Mutating a minibinder against an ESAT-6-like protein

The starting design is a 91-residue helical minibinder that lies along the helices of its target, an ESAT-6-like protein.

Starting design: MKKLARLILEKSAELGGDDIDEAVEELVEKLNKIGNLKPISKRKQRRILKRGMKAIVSGDPAFQEVVKDWLSGELSDEEARKRLDEIEESQ

Target: MSGGVLGVSPEELQRVSRLVTATAGGLATELDALDAEVSRFVGSGWSGGSASAFTTRWFQWYEGAKLVHQGLAQMGSLLASTGDAFVGQDAATAANVNAADGM

Here is the predicted structure of the unmutated complex.
Amino acid sequence: MSGGVLGVSPEELQRVSRLVTATAGGLATELDALDAEVSRFVGSGWSGGSASAFTTRWFQWYEGAKLVHQGLAQMGSLLASTGDAFVGQDAATAANVNAADGM
Amino acid sequence: MKKLARLILEKSAELGGDDIDEAVEELVEKLNKIGNLKPISKRKQRRILKRGMKAIVSGDPAFQEVVKDWLSGELSDEEARKRLDEIEESQ
């Protein structure tokens, strides 16, 4: 069991950061595709109260989902920053061992 | 995670506004299956995701169910419009 300051390895943090960031990117891509489908659906000559209600409710959902995407991207960034700090801690630990040899 | 947008839509349809904490917790659980998010506390994970989920779960579950079925190909455009018209008439 390797671990840094928080009981996780820097390599695991970097791996999880990449996966979370990829998940955020996948969500963004999915949302763009869904919004394009909805835009075609609404742009098909459908009008009146139902079309207005749909457009409003879709926009609310879409904006909320984009905030979820932003949250995932923020988490990926936080994990990467934490991994960089853990790499520094592991390097300092390794340097202490190496410094005992070289000093 | 091609399914994450559809999962969000499905949870929006199921939960409504009073169940935002449940929806957020399910997203947190799904994310933690990717790997250990420990440096980010569960409290912070929930806070980060709640902003978007709050806007989403205030929507109409019946609307969101129709959109889910339409995007899956179960409903044609005309069938989806008919159901959306029926929802507006029933409300």

Binder helices 1 and 3 meet the target around its L27, W61 and V68, and the loop carrying binder P39 and I40 covers target L13, M75 and L79. Binder helices 4 and 5 rest on an aromatic patch that includes target F41, W46 and F54.

All structures and binding changes here are computed predictions, with nothing measured in the lab. Each candidate is made from, and compared with, the best design so far, called the incumbent. Mutations are always in the binder.

1. Binder Q91, the last residue, grazes target R57. If I introduce Q91->M, does binding go down? Prediction: No, it holds steady. Methionine lies against target R57, but a contact from a probably mobile chain end may be worth little. The starting design remains the incumbent.

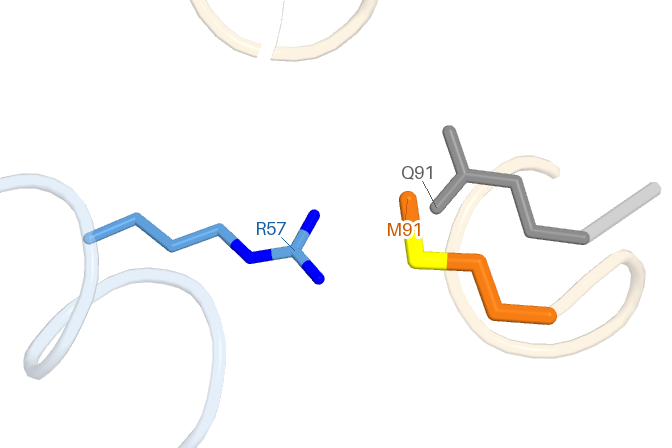
Q91->M beside target R57, with the old side chain gray, the new one orange and the target residue blue. The close-ups each come from a single predicted structure, whose polar contacts are dashed; the text counts only contacts that most of the models share.

2. Binder I40 rests on target M75, L78 and L79, binder G59 has no steady contact, and binder F63 meets target F54, R57 and W58. Would I40->W, G59->S and F63->W make the binder better? Prediction: Probably not; it looks far worse. No reliable bound arrangement emerges. Either tryptophan may overfill its site, though the cause cannot be isolated.

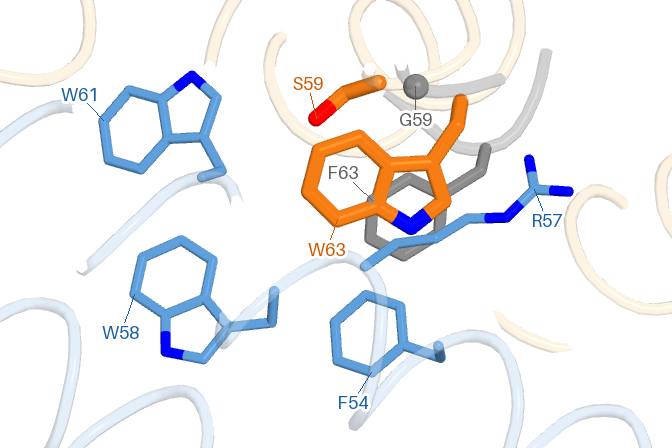
F63->W and G59->S with target F54, R57, W58 and W61.

3. Binder M1 brushes target T23, binder I8 sits against target L27, W61 and V68, and binder Q45 touches target M75. How is binding affected by M1->H, I8->L and Q45->M? Prediction: Negatively. Histidine finds no steady partner, leucine keeps only target L27, and methionine stays on target M75. Binder P39 also loses contacts, suggesting that this combination disturbs the wider fit.

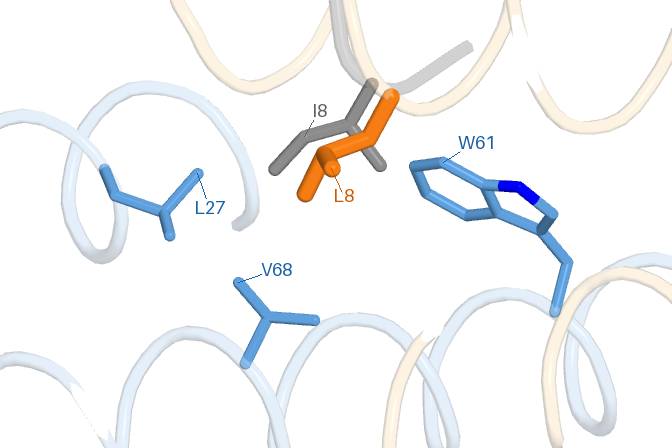
I8->L with target L27, W61 and V68.

4. Binder L49 touches target M75, binder F63 lies on target F54, R57 and W58, and binder A80 meets target F41. Do L49->I, F63->L and A80->D leave binding better or worse than the incumbent's? Prediction: Far worse. The binder cannot be placed with confidence. Removing an aromatic ring and putting a charge against target F41 are both plausible causes.

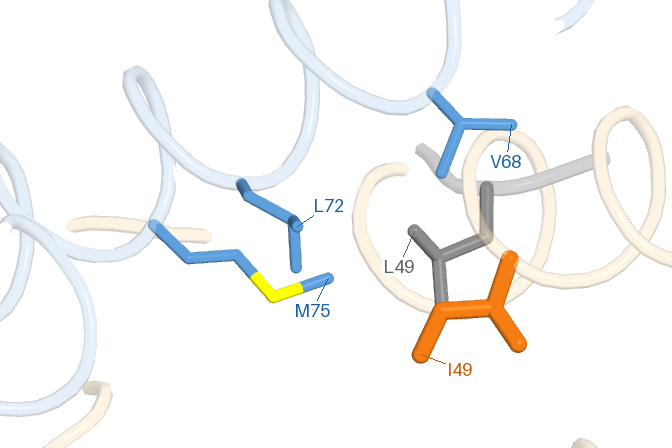
L49->I laid onto the earlier design's pose, with target V68, L72 and M75.

5. I only have budget for candidates that improve binding. Binder A55, in helix 3, scarcely reaches target G64. Does A55->K qualify? Prediction: It qualifies; binding goes up. Lysine stretches over target G64 and L67 and makes a backbone hydrogen bond to target Q60. The longer side chain probably helps by covering surface that alanine leaves open. This candidate becomes the incumbent.

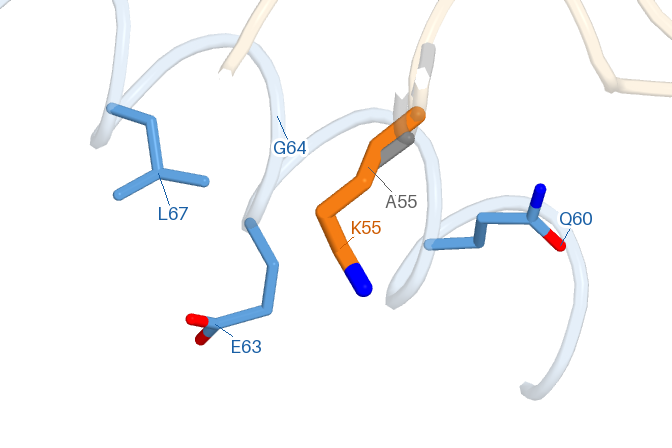
A55->K with target Q60, E63, G64 and L67.

6. Binder K3 grazes target E30, binder L4 touches target L27 and bonds through its backbone to target E30, and binder L37 skims target V16, V20 and L79. If I introduce K3->R, L4->M and L37->S, does binding go down? Prediction: Yes, it drops. Methionine reaches target T23, L27 and L72 but lacks the hydrogen bond, while arginine and serine stay peripheral. The missing bond, or polar serine beside hydrophobic residues, may be the cost.

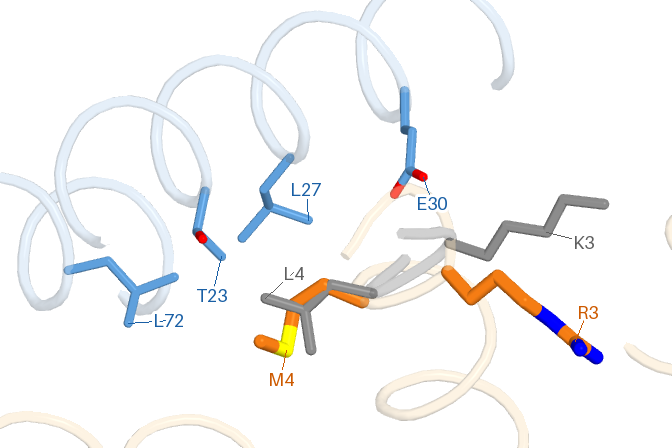
L4->M and K3->R with target T23, L27, E30 and L72.

7. Binder G59, in a loop, only just touches target Q60. Would G59->Q make the binder better? Prediction: Probably not; it looks unchanged. Glutamine hydrogen-bonds to target Q60, which may merely replace bonds that both groups make with water. The incumbent keeps its glycine.

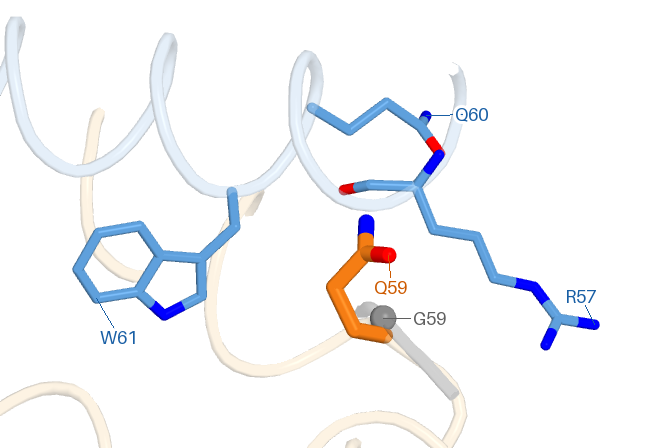
G59->Q with target R57, Q60 and W61.

8. Binder K3 and R51 lightly touch target E30 and L67, respectively, and binder I56 fits against target W61, G64 and A65. How is binding affected by K3->G, R51->D and I56->F? Prediction: Negatively. Glycine and aspartate remain marginal. Phenylalanine adds target V68, while binder I8 loses target L27, W61 and V68, so the ring may be crowding out a neighbor.

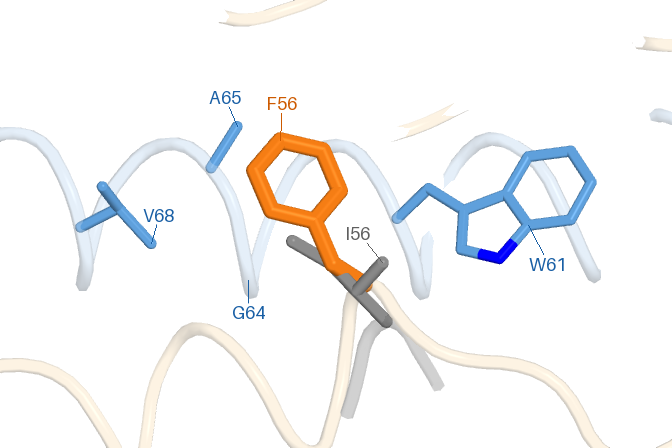
I56->F with target W61, G64, A65 and V68.

9. Binder I8 contacts target L27, W61 and V68, and binder Q64 grazes target W61. Binder R81 lies on target F41 and W46, hydrogen-bonding to the target's F41 backbone and S44. Do I8->L, Q64->F and R81->H leave binding better or worse than the incumbent's? Prediction: Better. Leucine adds target A65, phenylalanine settles on target W61, and histidine keeps all but the S44 bond. Binder K55 gains a salt bridge to target E63, while binder D60 loses its bridge to target R57. Fuller hydrophobic cover around target W61 may explain the gain, but no single mutation can be credited, and I8->L also appears in the poorer candidate 3. All three join A55->K in the incumbent.

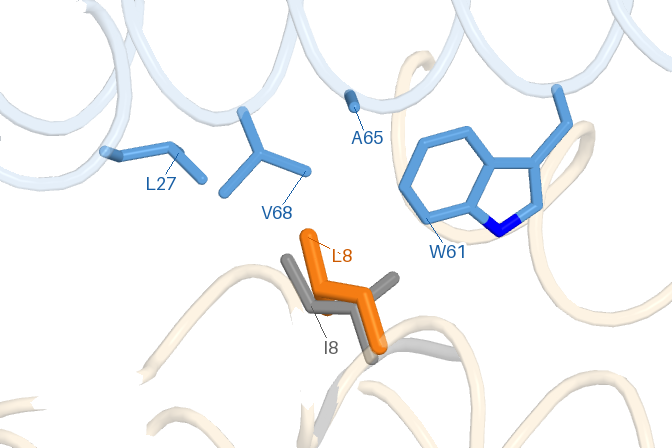
I8->L with target L27, W61, A65 and V68.

10. Binder P39 nestles against target L6, L13 and L79, binder F64 against target W61, and binder E88 against target S50. On a budget for improvements only, do P39->G, F64->M and E88->A qualify? Prediction: They don't; binding is flat. Glycine only skims the target, while methionine and alanine keep their predecessors' partners. New contacts, from binder K38 to target V8 and binder L49 to target L72, may offset losing the proline.

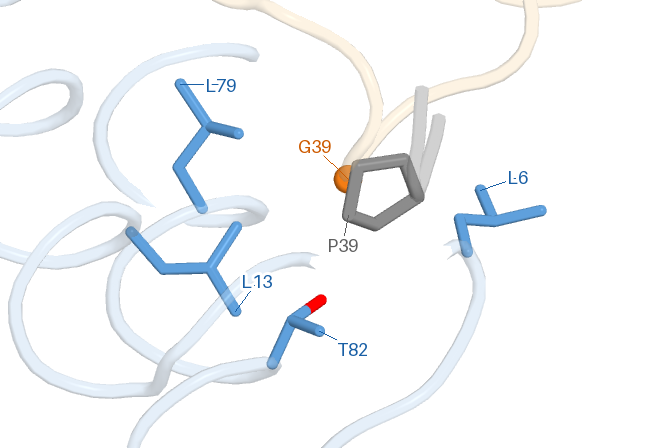
P39->G with target L6, L13, L79 and T82.

11. Binder F63, in helix 4, now rests on target F54 and R57. If I introduce F63->Y, does binding go down? Prediction: No, it holds steady. Tyrosine keeps the same partners, suggesting that the shared ring does the work and the hydroxyl adds little. The incumbent stands.

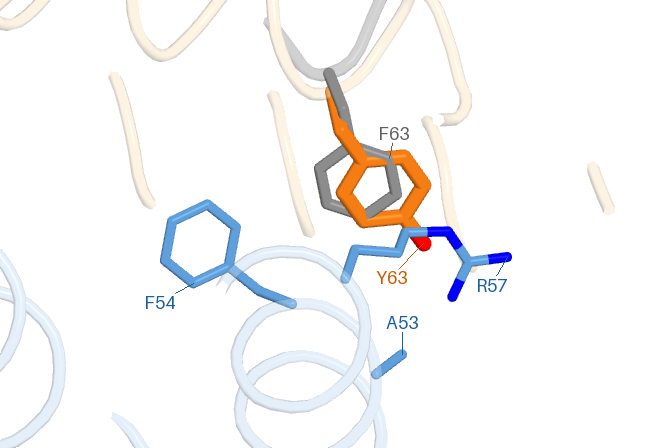
F63->Y with target A53, F54 and R57.

12. Binder L9 touches target W61, binder D77 forms a salt bridge with target R40 and touches target F41, and binder Q91 grazes target R57. Would L9->I, D77->G and Q91->H make the binder better? Prediction: Probably not; it looks unchanged. Isoleucine adds target W58, glycine gives up the bridge and most contact with target F41, and histidine stays marginal. Either the bridge matters little or the changes cancel.

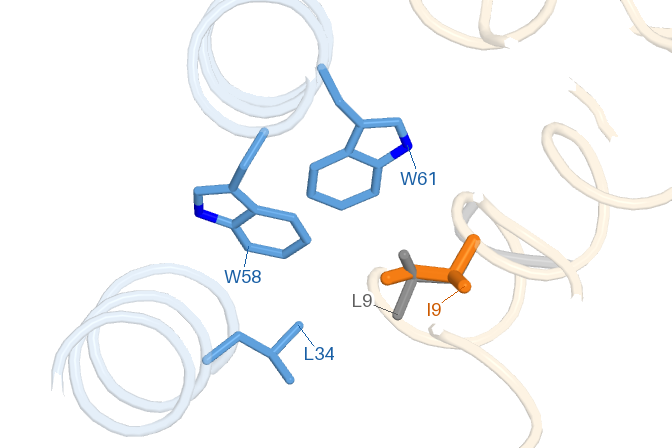
L9->I with target L34, W58 and W61.

13. In the present incumbent, binder G59 has no lasting target contact. How is binding affected by G59->Q in this setting? Prediction: It isn't, really. Glutamine now leans on target W61, and binder D60 regains its salt bridge with target R57. As in candidate 7, this loop position seems to accept glutamine without benefiting from it.

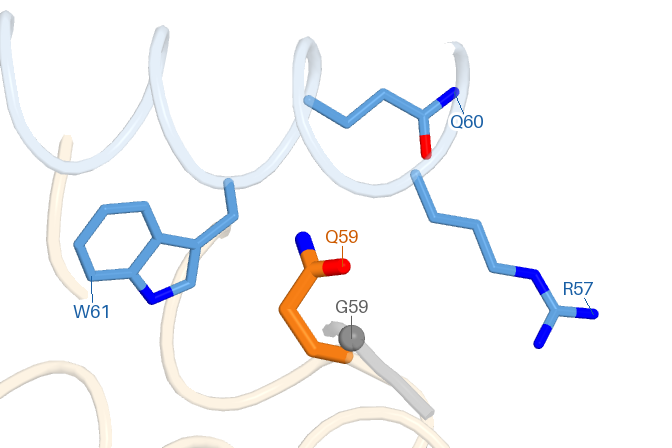
G59->Q with target R57, Q60 and W61.

14. Binder P39 meets target L6, L13 and L79, and binder I56 meets target W61, G64 and A65. Binder H81 lies on target F41 and W46, bonding to the former's backbone. Do P39->F, I56->F and H81->K leave binding better or worse than the incumbent's? Prediction: Worse. Binder F39 keeps only target L13, and lysine trades the backbone bond for one to target S44. Binder F56 keeps its partners, but binder M53 loses target V68. That again suggests crowding at position 56, although the other mutations may contribute.

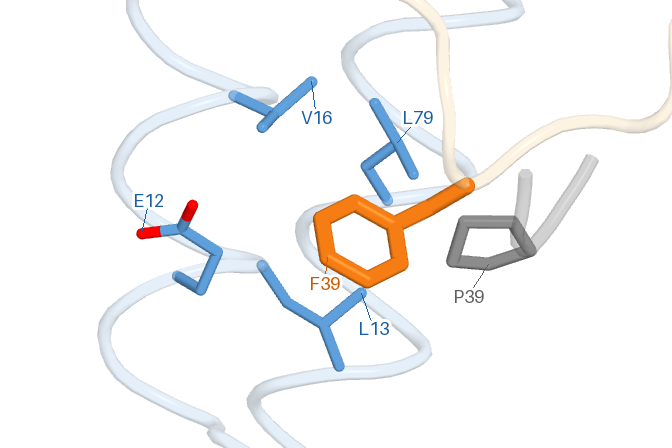
P39->F with target E12, L13, V16 and L79, the old binder laid onto the new pose.

15. Binder L8 spans target L27, W61, A65 and V68, binder H81 holds target F41 and W46, and binder D85 hydrogen-bonds to target W46 and S50. If I can only pay for better binding, do L8->V, H81->R and D85->S qualify? Prediction: They don't; binding goes down. Valine reaches only target W61, serine bonds only to target S50, and arginine preserves histidine's contacts. The shorter side chains at binder positions 8 and 85 are the likelier causes.

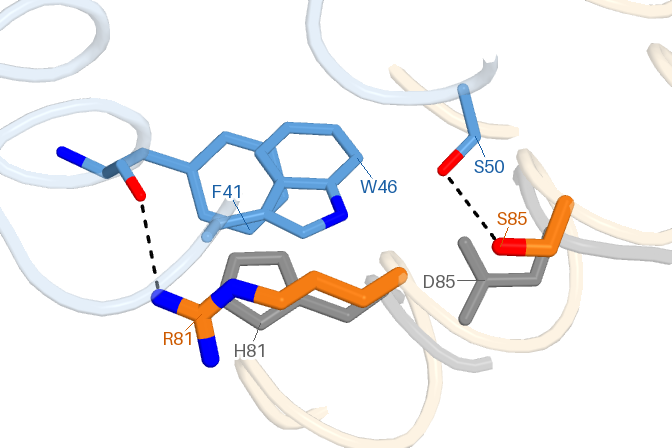
H81->R and D85->S with target F41, W46 and S50.

16. Binder K55 runs along target E63, G64 and L67, forming a salt bridge with the glutamate. If I introduce K55->Q, does binding go down? Prediction: No, it holds steady. Glutamine still covers target E63 and G64 and hydrogen-bonds to the backbone of target Q60. Lysine's advantage over alanine therefore probably owes more to reach than to charge. The incumbent keeps lysine.

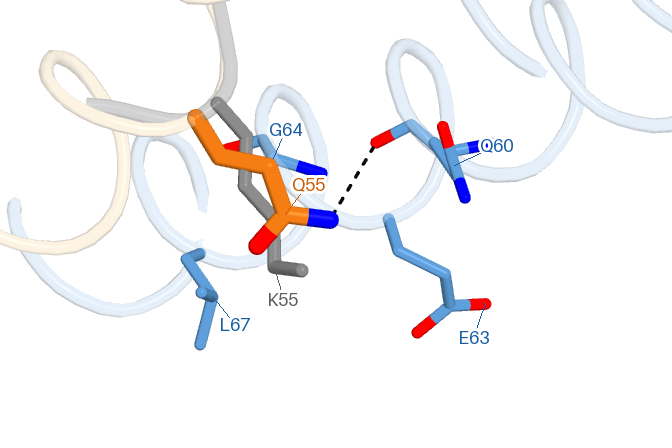
K55->Q with target Q60, E63, G64 and L67.

17. Binder L49, in helix 3, sits against target M75. Would L49->W make the binder better? Prediction: Probably not; it looks far worse. Tryptophan touches target G71, L72 and M75 and bonds to the glycine's backbone. Elsewhere, binder K3, L8 and P39 lose their links to target E30, A65 and L13, respectively. The bulky ring probably acts as a wedge, gaining local contacts at the expense of the overall fit.

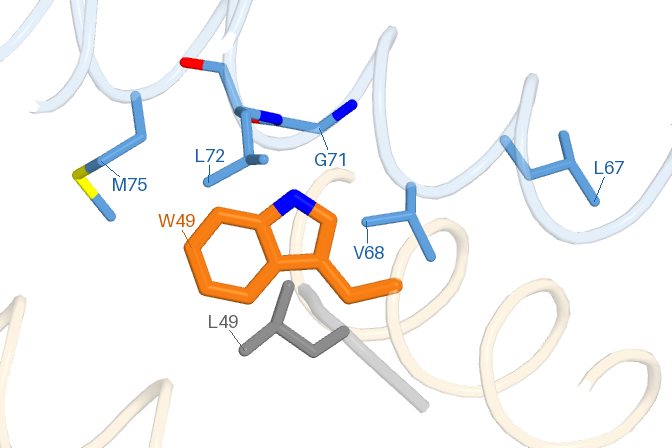
L49->W with target L67, V68, G71, L72 and M75.

18. Binder L9 touches target W61, binder Q45 touches target M75, and binder G59 has no steady partner. Do L9->Y, Q45->M and G59->Q leave binding better or worse than the incumbent's? Prediction: Far worse. Tyrosine adds target W58, methionine adds target L78, and glutamine bonds to the backbone of target R57. However, the binder shifts, and its L8 and L31 lose target V68 and L72, respectively. Since G59->Q alone is neutral, suspicion falls on the bulky tyrosine or on Q45->M, which is also present in candidate 3.

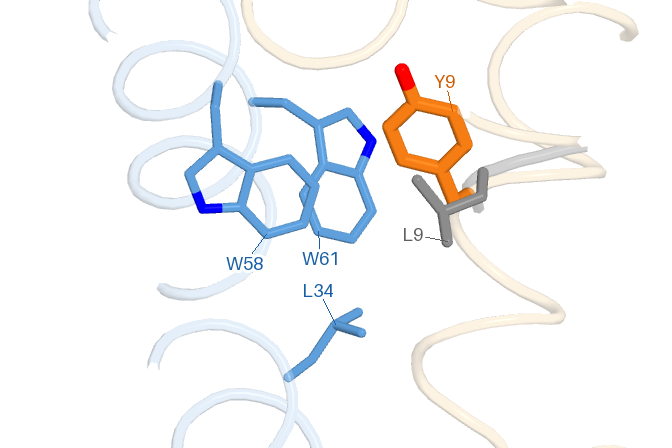
L9->Y with target L34, W58 and W61.

The best design is candidate 9, which carries I8->L, A55->K, Q64->F and R81->H. It is predicted to bind far better than the starting design, and its interface is modelled with confidence.

Final design: MKKLARLLLEKSAELGGDDIDEAVEELVEKLNKIGNLKPISKRKQRRILKRGMKKIVSGDPAFFEVVKDWLSGELSDEEAHKRLDEIEESQ

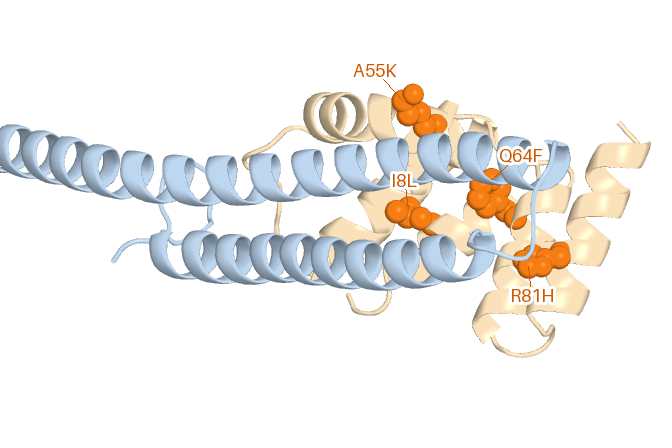
The final complex, with the target pale blue, the binder pale orange and the side chains that differ from the start as orange spheres.

What does this target want from a binder? The predictions favor closely fitted hydrophobic cover around target W61, A65 and V68, supplied by medium-sized aliphatic residues at binder positions 8, 9 and 56, with phenylalanine or perhaps methionine at 64. Binder I40, I48 and L49 give similar cover around target M75. At binder position 55, the only site where a lone mutation improves predicted binding, they favor a long polar side chain such as lysine or glutamine.

On the target's aromatic patch, the predictions accept phenylalanine or tyrosine at binder position 63, with binder W70, A80, H81 and L84 gathered around target F41. The favored design also keeps hydrogen bonds from its N-terminal backbone to target E30 and from its D85 to target W46 and S50.

The clearest thing to avoid is tryptophan at binder position 49. Evidence from combined mutations, which is less certain, also argues against tryptophan at 40 or 63, leucine at 63, phenylalanine at 56, tyrosine at 9, methionine at 45, valine at 8 and aspartate at 80. Extra contacts at binder positions 59 and 91 bring no predicted gain. Overall, the predictions favor side chains that fill open space while leaving the rest of the interface seated.